Mutations in an antibody Fv against nucleoredoxin-like protein 2

The target is nucleoredoxin-like protein 2 isoform X2 from Dinothrombium tinctorium: MDLIENIQLVRKDGTQVSSSEVFSKQLIGFYFGAGWCAPCRIFTTLLADAYNQIKRDGHEFEIIYVSSDQNVQKFQSYFSELHGDWLAIPFRHEAIKALRQRFRIKGVPVLVIIRTDGTVITDEGRADIQAKGVHAFEHWISQAK

The starting Fv, with heavy (HC) and light (LC) chains each numbered sequentially: VH: EVQLVESGGGLVQPKGSLKLSCAASGFIFSFYVMNWVRQAPGKGLEWVARIRPKSKGYVTYYADSVKDRFTISRDDSQSMLYLQMNNLKTEDTAMYYCVRGNSIYWGQGTSVTVSS VL: DIQMTQSPASLSASVGETVTITCRASGNIKNDLAWFQQKQGKSPQLLVYNANILLDGVPSRFSGSGSGTQYSLKINSLQPEDFGSYYCQHSYSFSVTFGGGTKLEIK

Predicted complex (target, then binder):
Amino acid sequence: MDLIENIQLVRKDGTQVSSSEVFSKQLIGFYFGAGWCAPCRIFTTLLADAYNQIKRDGHEFEIIYVSSDQNVQKFQSYFSELHGDWLAIPFRHEAIKALRQRFRIKGVPVLVIIRTDGTVITDEGRADIQAKGVHAFEHWISQAK
Amino acid sequence: EVQLVESGGGLVQPKGSLKLSCAASGFIFSFYVMNWVRQAPGKGLEWVARIRPKSKGYVTYYADSVKDRFTISRDDSQSMLYLQMNNLKTEDTAMYYCVRGNSIYWGQGTSVTVSS
Amino acid sequence: DIQMTQSPASLSASVGETVTITCRASGNIKNDLAWFQQKQGKSPQLLVYNANILLDGVPSRFSGSGSGTQYSLKINSLQPEDFGSYYCQHSYSFSVTFGGGTKLEIK
């Protein structure tokens, strides 16, 4: 995953985490969203619940929020108030555009699930979370070839 | 239903060896990080070893107290977790638990006594 | 490795009382903190995960709190079945560490 190599990702409290810590995980979810998007606000709470339970099961999973918020204040407010304890790409970092192009993102919310070697498992992660909740992770792992 | 059933415990002399097994059922074993945790009589819980899934290369981690003496391994085709214990010491006397991931599912344990 | 300091080591309390058990980590464990209950002769049972999330089926009189390096388990209105041993556990890195435990005894 060259696109996020050497990026300092941000936590909700503003502390930074090296992207290398994410590459130690089994699966990564890129969550494309924005606080102005009402479906995103609803999905974010479902995703946070599932994320907490996936971590409870000991699964090595991380989510990286890829923001389309209009300004840094709205990004920070949305991320701190509604998101789970995952990570985000820094506001308006060049990687945001690159990720959108790589995964051909045309709208939000979208959840793309990948292996850390760059293999895309699914770009229908939103639907999987809505249908399966915590069991989405086992579904994604079973699709590995 | 998730089940973890340990076996292979018993009485063994110091410097001896013993191999513990854990039979897993009710879940797809190959997806999970697996652990051994032990508890000496009247003492607290001590993590012993961890093994990651095949997708992460079966990487293993050990507590310092057992490093170079114990080996954790797994057979995903049989849904089995193992702990090979060599050069046993009286301090290794404990109940040994098979644990899935970080928390929720523990076996009933198998007892190991290391005594002259 | 990150060390966990759990206190108190033992605690006597009466049914109906409220107690608090604490764990301090030697480094930031980012809420990857769980609380376990162990009754004598039984395997440990998960109560709280991710620092403050109660496992389904665990009575609401249990609650977890904290962040960074300091975490607590609070038990409101103790019941007879709550007496036993309690352990915190972190799994932030690939290693795992338990706190030293707290034995909760009936006064």

Every structure and every gain, loss or tie described here is computed rather than measured.

Following HC V33L/R100K, the complex with the target is predicted to be far less stable than with the starting design. HC V33 only grazes target G58 and E60, while HC R100 in CDR-H3 forms a salt bridge with target D57. The variant cannot be placed reliably on the target, so its new contacts are unknown. Neither mutation is kept.

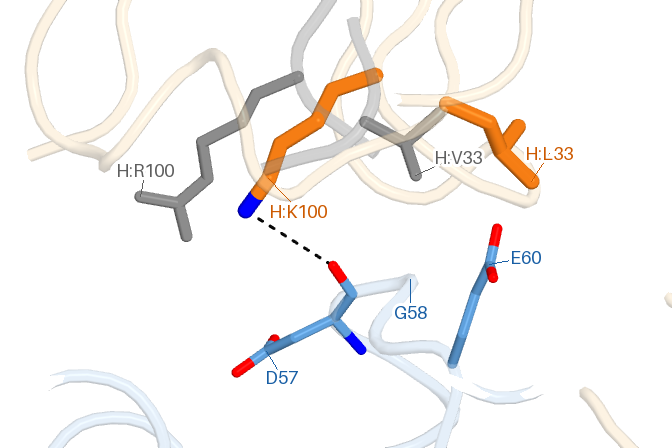
HC V33L/R100K near target D57, G58 and E60, with old side chains gray, new ones orange and target residues blue. The close-ups each come from a single predicted structure, whose polar contacts are dashed; the text goes by what most predictions agree on, which may be fewer bonds.

Following HC R100K alone, the target is expected to be bound far worse than by the starting design, and the mutation is dropped. Lysine keeps the positive charge, yet the binding geometry is again uncertain. The bridge to target D57 may depend on arginine's reach and its flat, hydrogen-bonding guanidinium group.

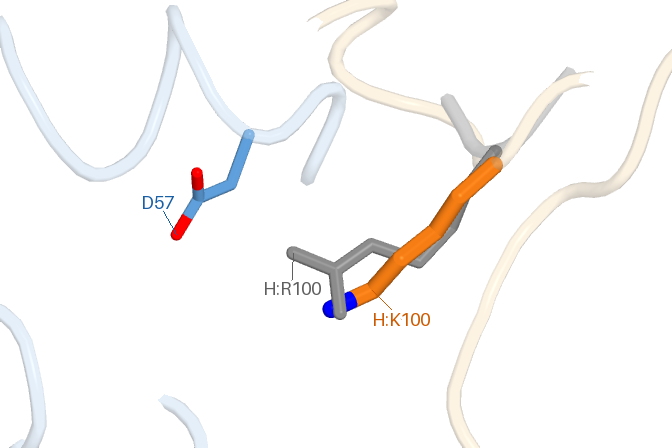
HC R100K beside target D57, with the variant overlaid on the earlier design's pose.

Where HC F31W is made, predicted affinity falls steeply. HC F31 in CDR-H1 rests against target helix residues E138, I141 and S142, whereas the tryptophan variant has no well-defined placement. The larger ring may fit this surface poorly, and phenylalanine stays.

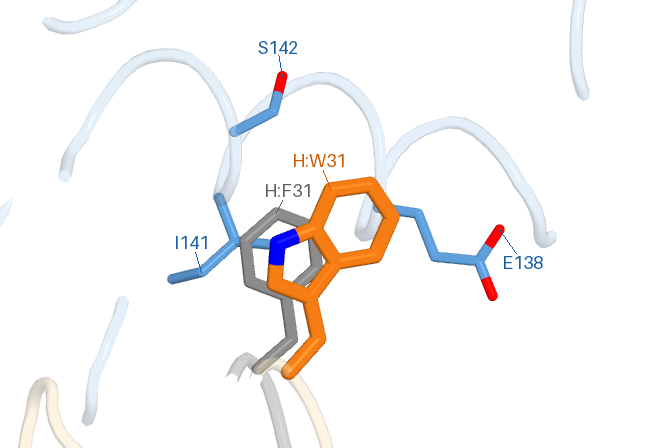
HC F31W beside target E138, I141 and S142.

Carrying HC F31Q/LC K30L, the binder is expected to attach less firmly. The pair removes both the ring lying on the target helix and a CDR-L1 charge close to target R11. Lost aromatic packing is a plausible cost, but the variant's position is uncertain and the effects cannot be separated. The starting design stands.

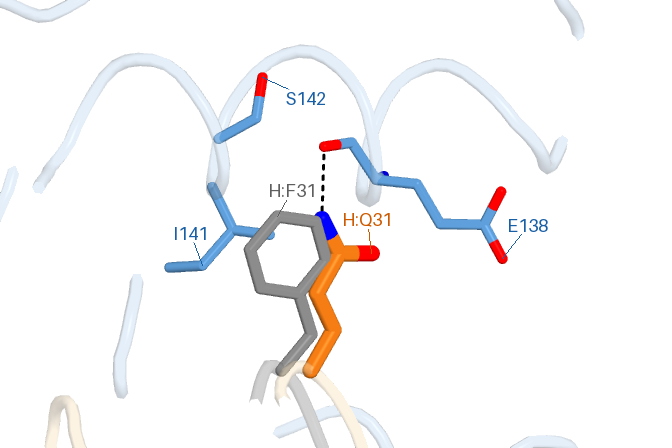
HC F31Q beside target E138, I141 and S142.

HC N102Y/LC Y49T is predicted to render the binder far less potent at binding the target, and is discarded. Originally, HC N102 lies against target G58, and the framework residue LC Y49 against target N52 and R56. No dependable arrangement emerges afterward. Crowding near the glycine, loss of the LC ring or both could be responsible.

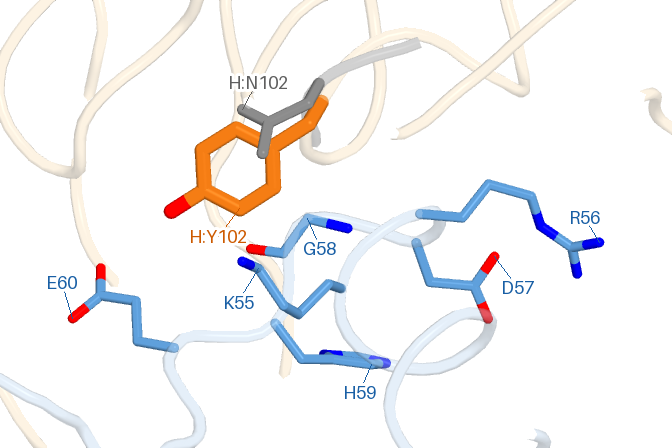
HC N102Y near target K55 through E60, overlaid on the earlier design's pose.

Variant LC K30Y behaves in the predictions as a greatly improved binder and becomes the best design so far. The lysine touches target R11, putting like charges close together. Tyrosine keeps that contact without the charge, and aromatic rings generally pair well with arginine. Elsewhere, LC Y92 gains a hydrogen bond to target R11, and HC Y32 gains packing against target E138. Relief of repulsion and these added contacts probably both contribute.

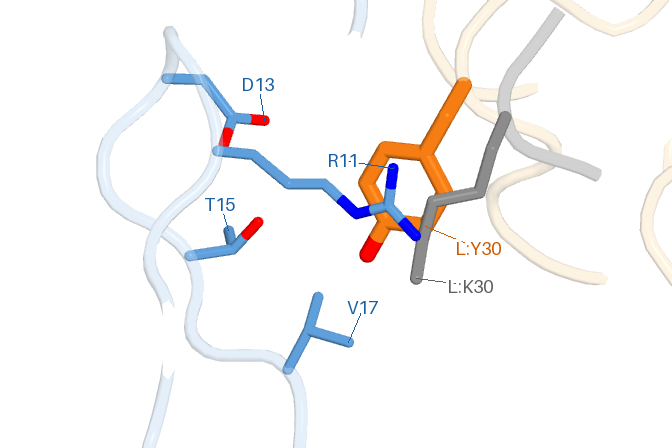
LC K30Y near target R11, D13, T15 and V17.

Following HC I104V/LC L55M, the modelled complex is more stable than with the best design so far, and both mutations are carried forward. These positions, in CDR-H3 and CDR-L2, touch target R56 both before and after, so the contacts alone do not explain the gain. A smaller valine and a flexible methionine may fit around the arginine more comfortably, though neither can be credited separately.

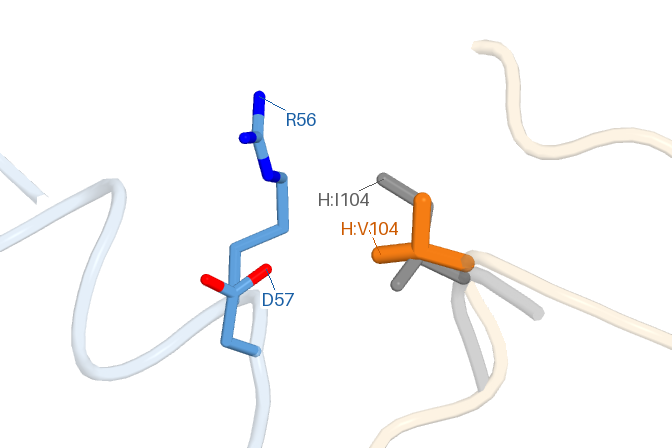
HC I104V beside target R56 and D57.

Following LC N31K, the target is expected to be bound about as well as by the best design so far. The CDR-L1 hydrogen bond to target D85 becomes a salt bridge, and HC S55 picks up packing against target Q26. The cost of stripping water from the charges may cancel their attraction. Asparagine is retained.

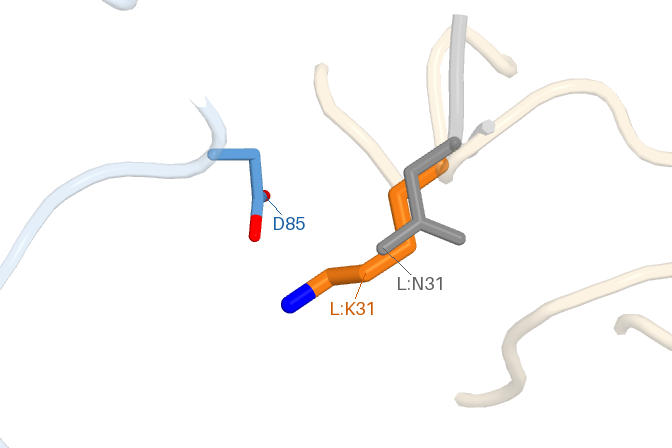
LC N31K beside target D85.

Where HC P53S/LC Y49W is made, computed affinity drops sharply, and the pair is set aside. HC P53 has only marginal contact with target Q26 and E60, but its rigid ring may help shape CDR-H2. LC Y49 lies on target N52 and R56, where tryptophan may be too bulky. Both ideas are tentative, since the variant has no trustworthy bound structure.

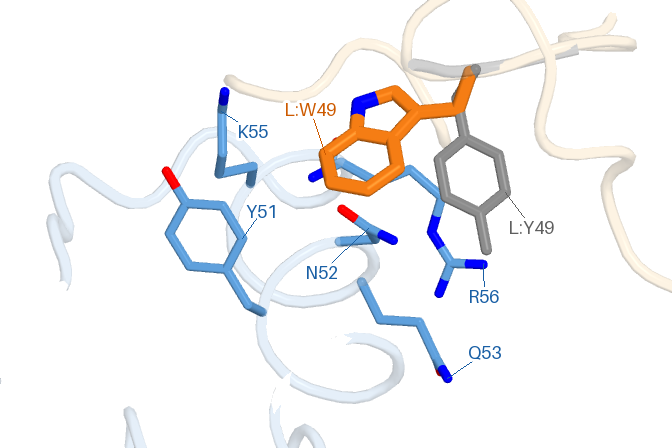
LC Y49W near target N52, Q53 and R56, overlaid on the earlier design's pose.

Carrying HC R52H, the binder is predicted to attach far less firmly than the best design so far. This CDR-H2 arginine makes a salt bridge with target E60 and a hydrogen bond to the backbone of target S24. Histidine touches and hydrogen bonds to target E60 but loses both original links, probably because it is shorter and mostly uncharged. HC Y32 also loses its packing against target E138. Arginine stays.

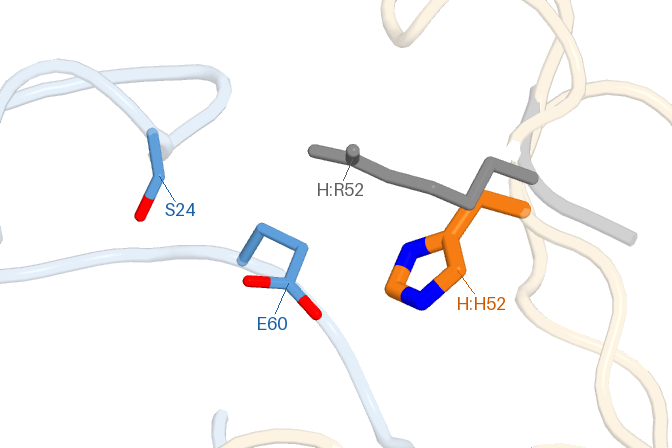
HC R52H beside target S24 and E60.

LC M55W is expected to make the binder less potent at binding than the best design so far, and is not adopted. Methionine lies against target R56, while tryptophan finds no lasting partner. Nearby, HC N102 leaves target G58 for packing and a backbone hydrogen bond with target R56. LC D32 moves its salt bridge from target K55 to R56, and LC N31 loses its bond to target D85. The bulky ring seems to force a less favorable arrangement despite the new contacts.

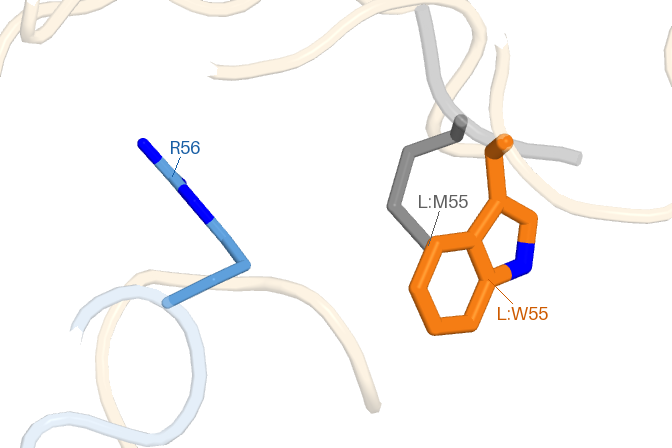
LC M55W beside target R56.

Variant HC K56L/S103G is modelled as an improved binder and becomes the best design so far. HC K56 in CDR-H2 hydrogen bonds to the backbone of target S24 and K25 and touches target Q26. Leucine gives up those bonds and nestles against target Q26 and E60, whose side-chain carbons may suit a nonpolar neighbor. HC position 103 has no persistent target contact as either residue, although glycine could alter how CDR-H3 bends. Either mutation, or both, may supply the gain.

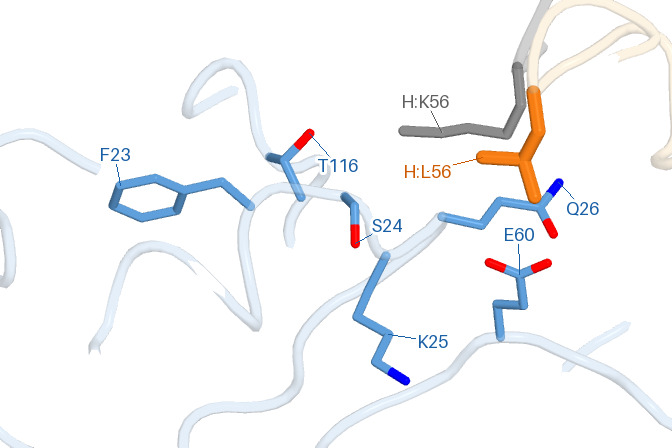
HC K56L near target S24, K25, Q26 and E60.

Following LC Y30L, the complex is computed to be less stable than with the best design so far. Leucine still touches target R11, but LC Y92 loses its hydrogen bond to that residue. Packing of LC Y49 against target Q53 and of LC N50 against target N52 also disappears. Since leucine is neutral too, tyrosine apparently offers more than the absence of a positive charge, and it is kept.

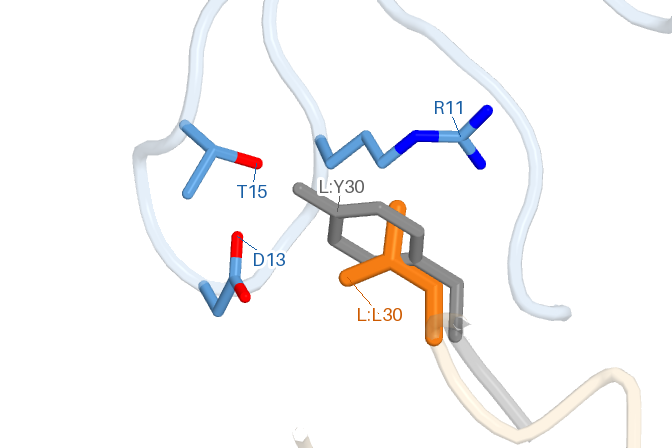
LC Y30L near target R11, D13 and T15.

Following LC Y49W alone, the target is predicted to be bound far worse than by the best design so far. Tyrosine spans target N52, Q53 and R56, while tryptophan holds only the last of these. LC N31 also loses its bond to target D85, and LC N50 its packing against target N52. The larger ring probably disturbs how the light chain sits on this helix, and the mutation is dropped.

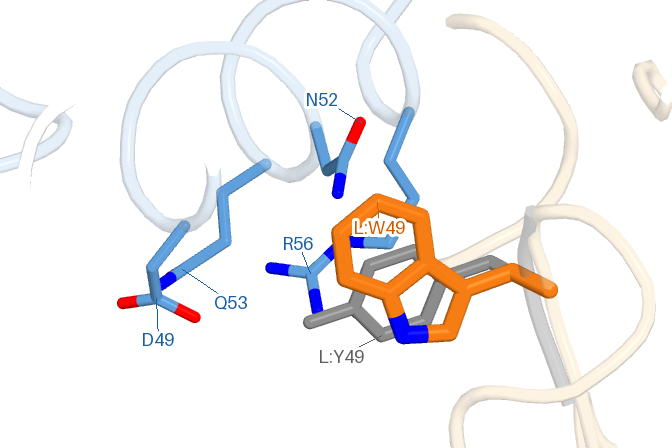
LC Y49W near target D49, N52, Q53 and R56.

The best design overall carries HC K56L/S103G/I104V and LC K30Y/L55M, has a confidently modelled interface, and is predicted to bind far better than the start: VH: EVQLVESGGGLVQPKGSLKLSCAASGFIFSFYVMNWVRQAPGKGLEWVARIRPKSLGYVTYYADSVKDRFTISRDDSQSMLYLQMNNLKTEDTAMYYCVRGNGVYWGQGTSVTVSS VL: DIQMTQSPASLSASVGETVTITCRASGNIYNDLAWFQQKQGKSPQLLVYNANILMDGVPSRFSGSGSGTQYSLKINSLQPEDFGSYYCQHSYSFSVTFGGGTKLEIK

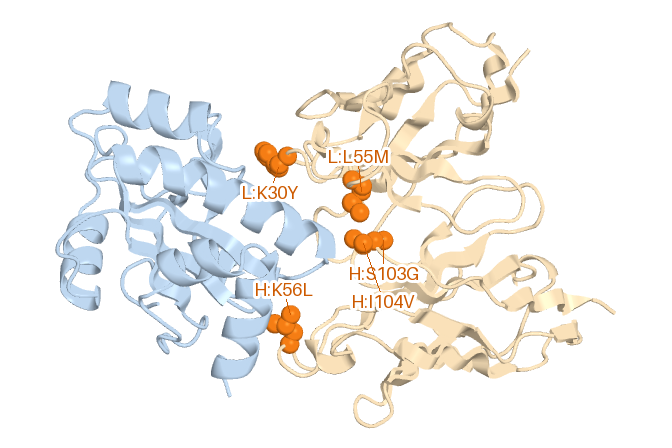
The whole final complex, with the target pale blue, the binder pale orange and side chains that differ from the start as orange spheres.

Against this target, the predictions favor arginines at HC 52 and HC 100, bridging to target E60 and D57 respectively. They also favor single aromatic rings: phenylalanine at HC 31 on target E138, I141 and S142, tyrosine at LC 49 on target N52, Q53 and R56, and tyrosine at LC 30 on target R11. Around target R56, they prefer the moderate nonpolar bulk of HC V104 with LC M55. Leucine at HC 56, against target Q26 and E60, is favored together with HC G103. Both preferences rest on paired mutations. LC 31 accepts asparagine or lysine opposite target D85.

The predictions argue against tryptophan at HC 31, LC 49 or LC 55, histidine at HC 52, lysine at HC 100, and either lysine or leucine in place of the tyrosine facing target R11.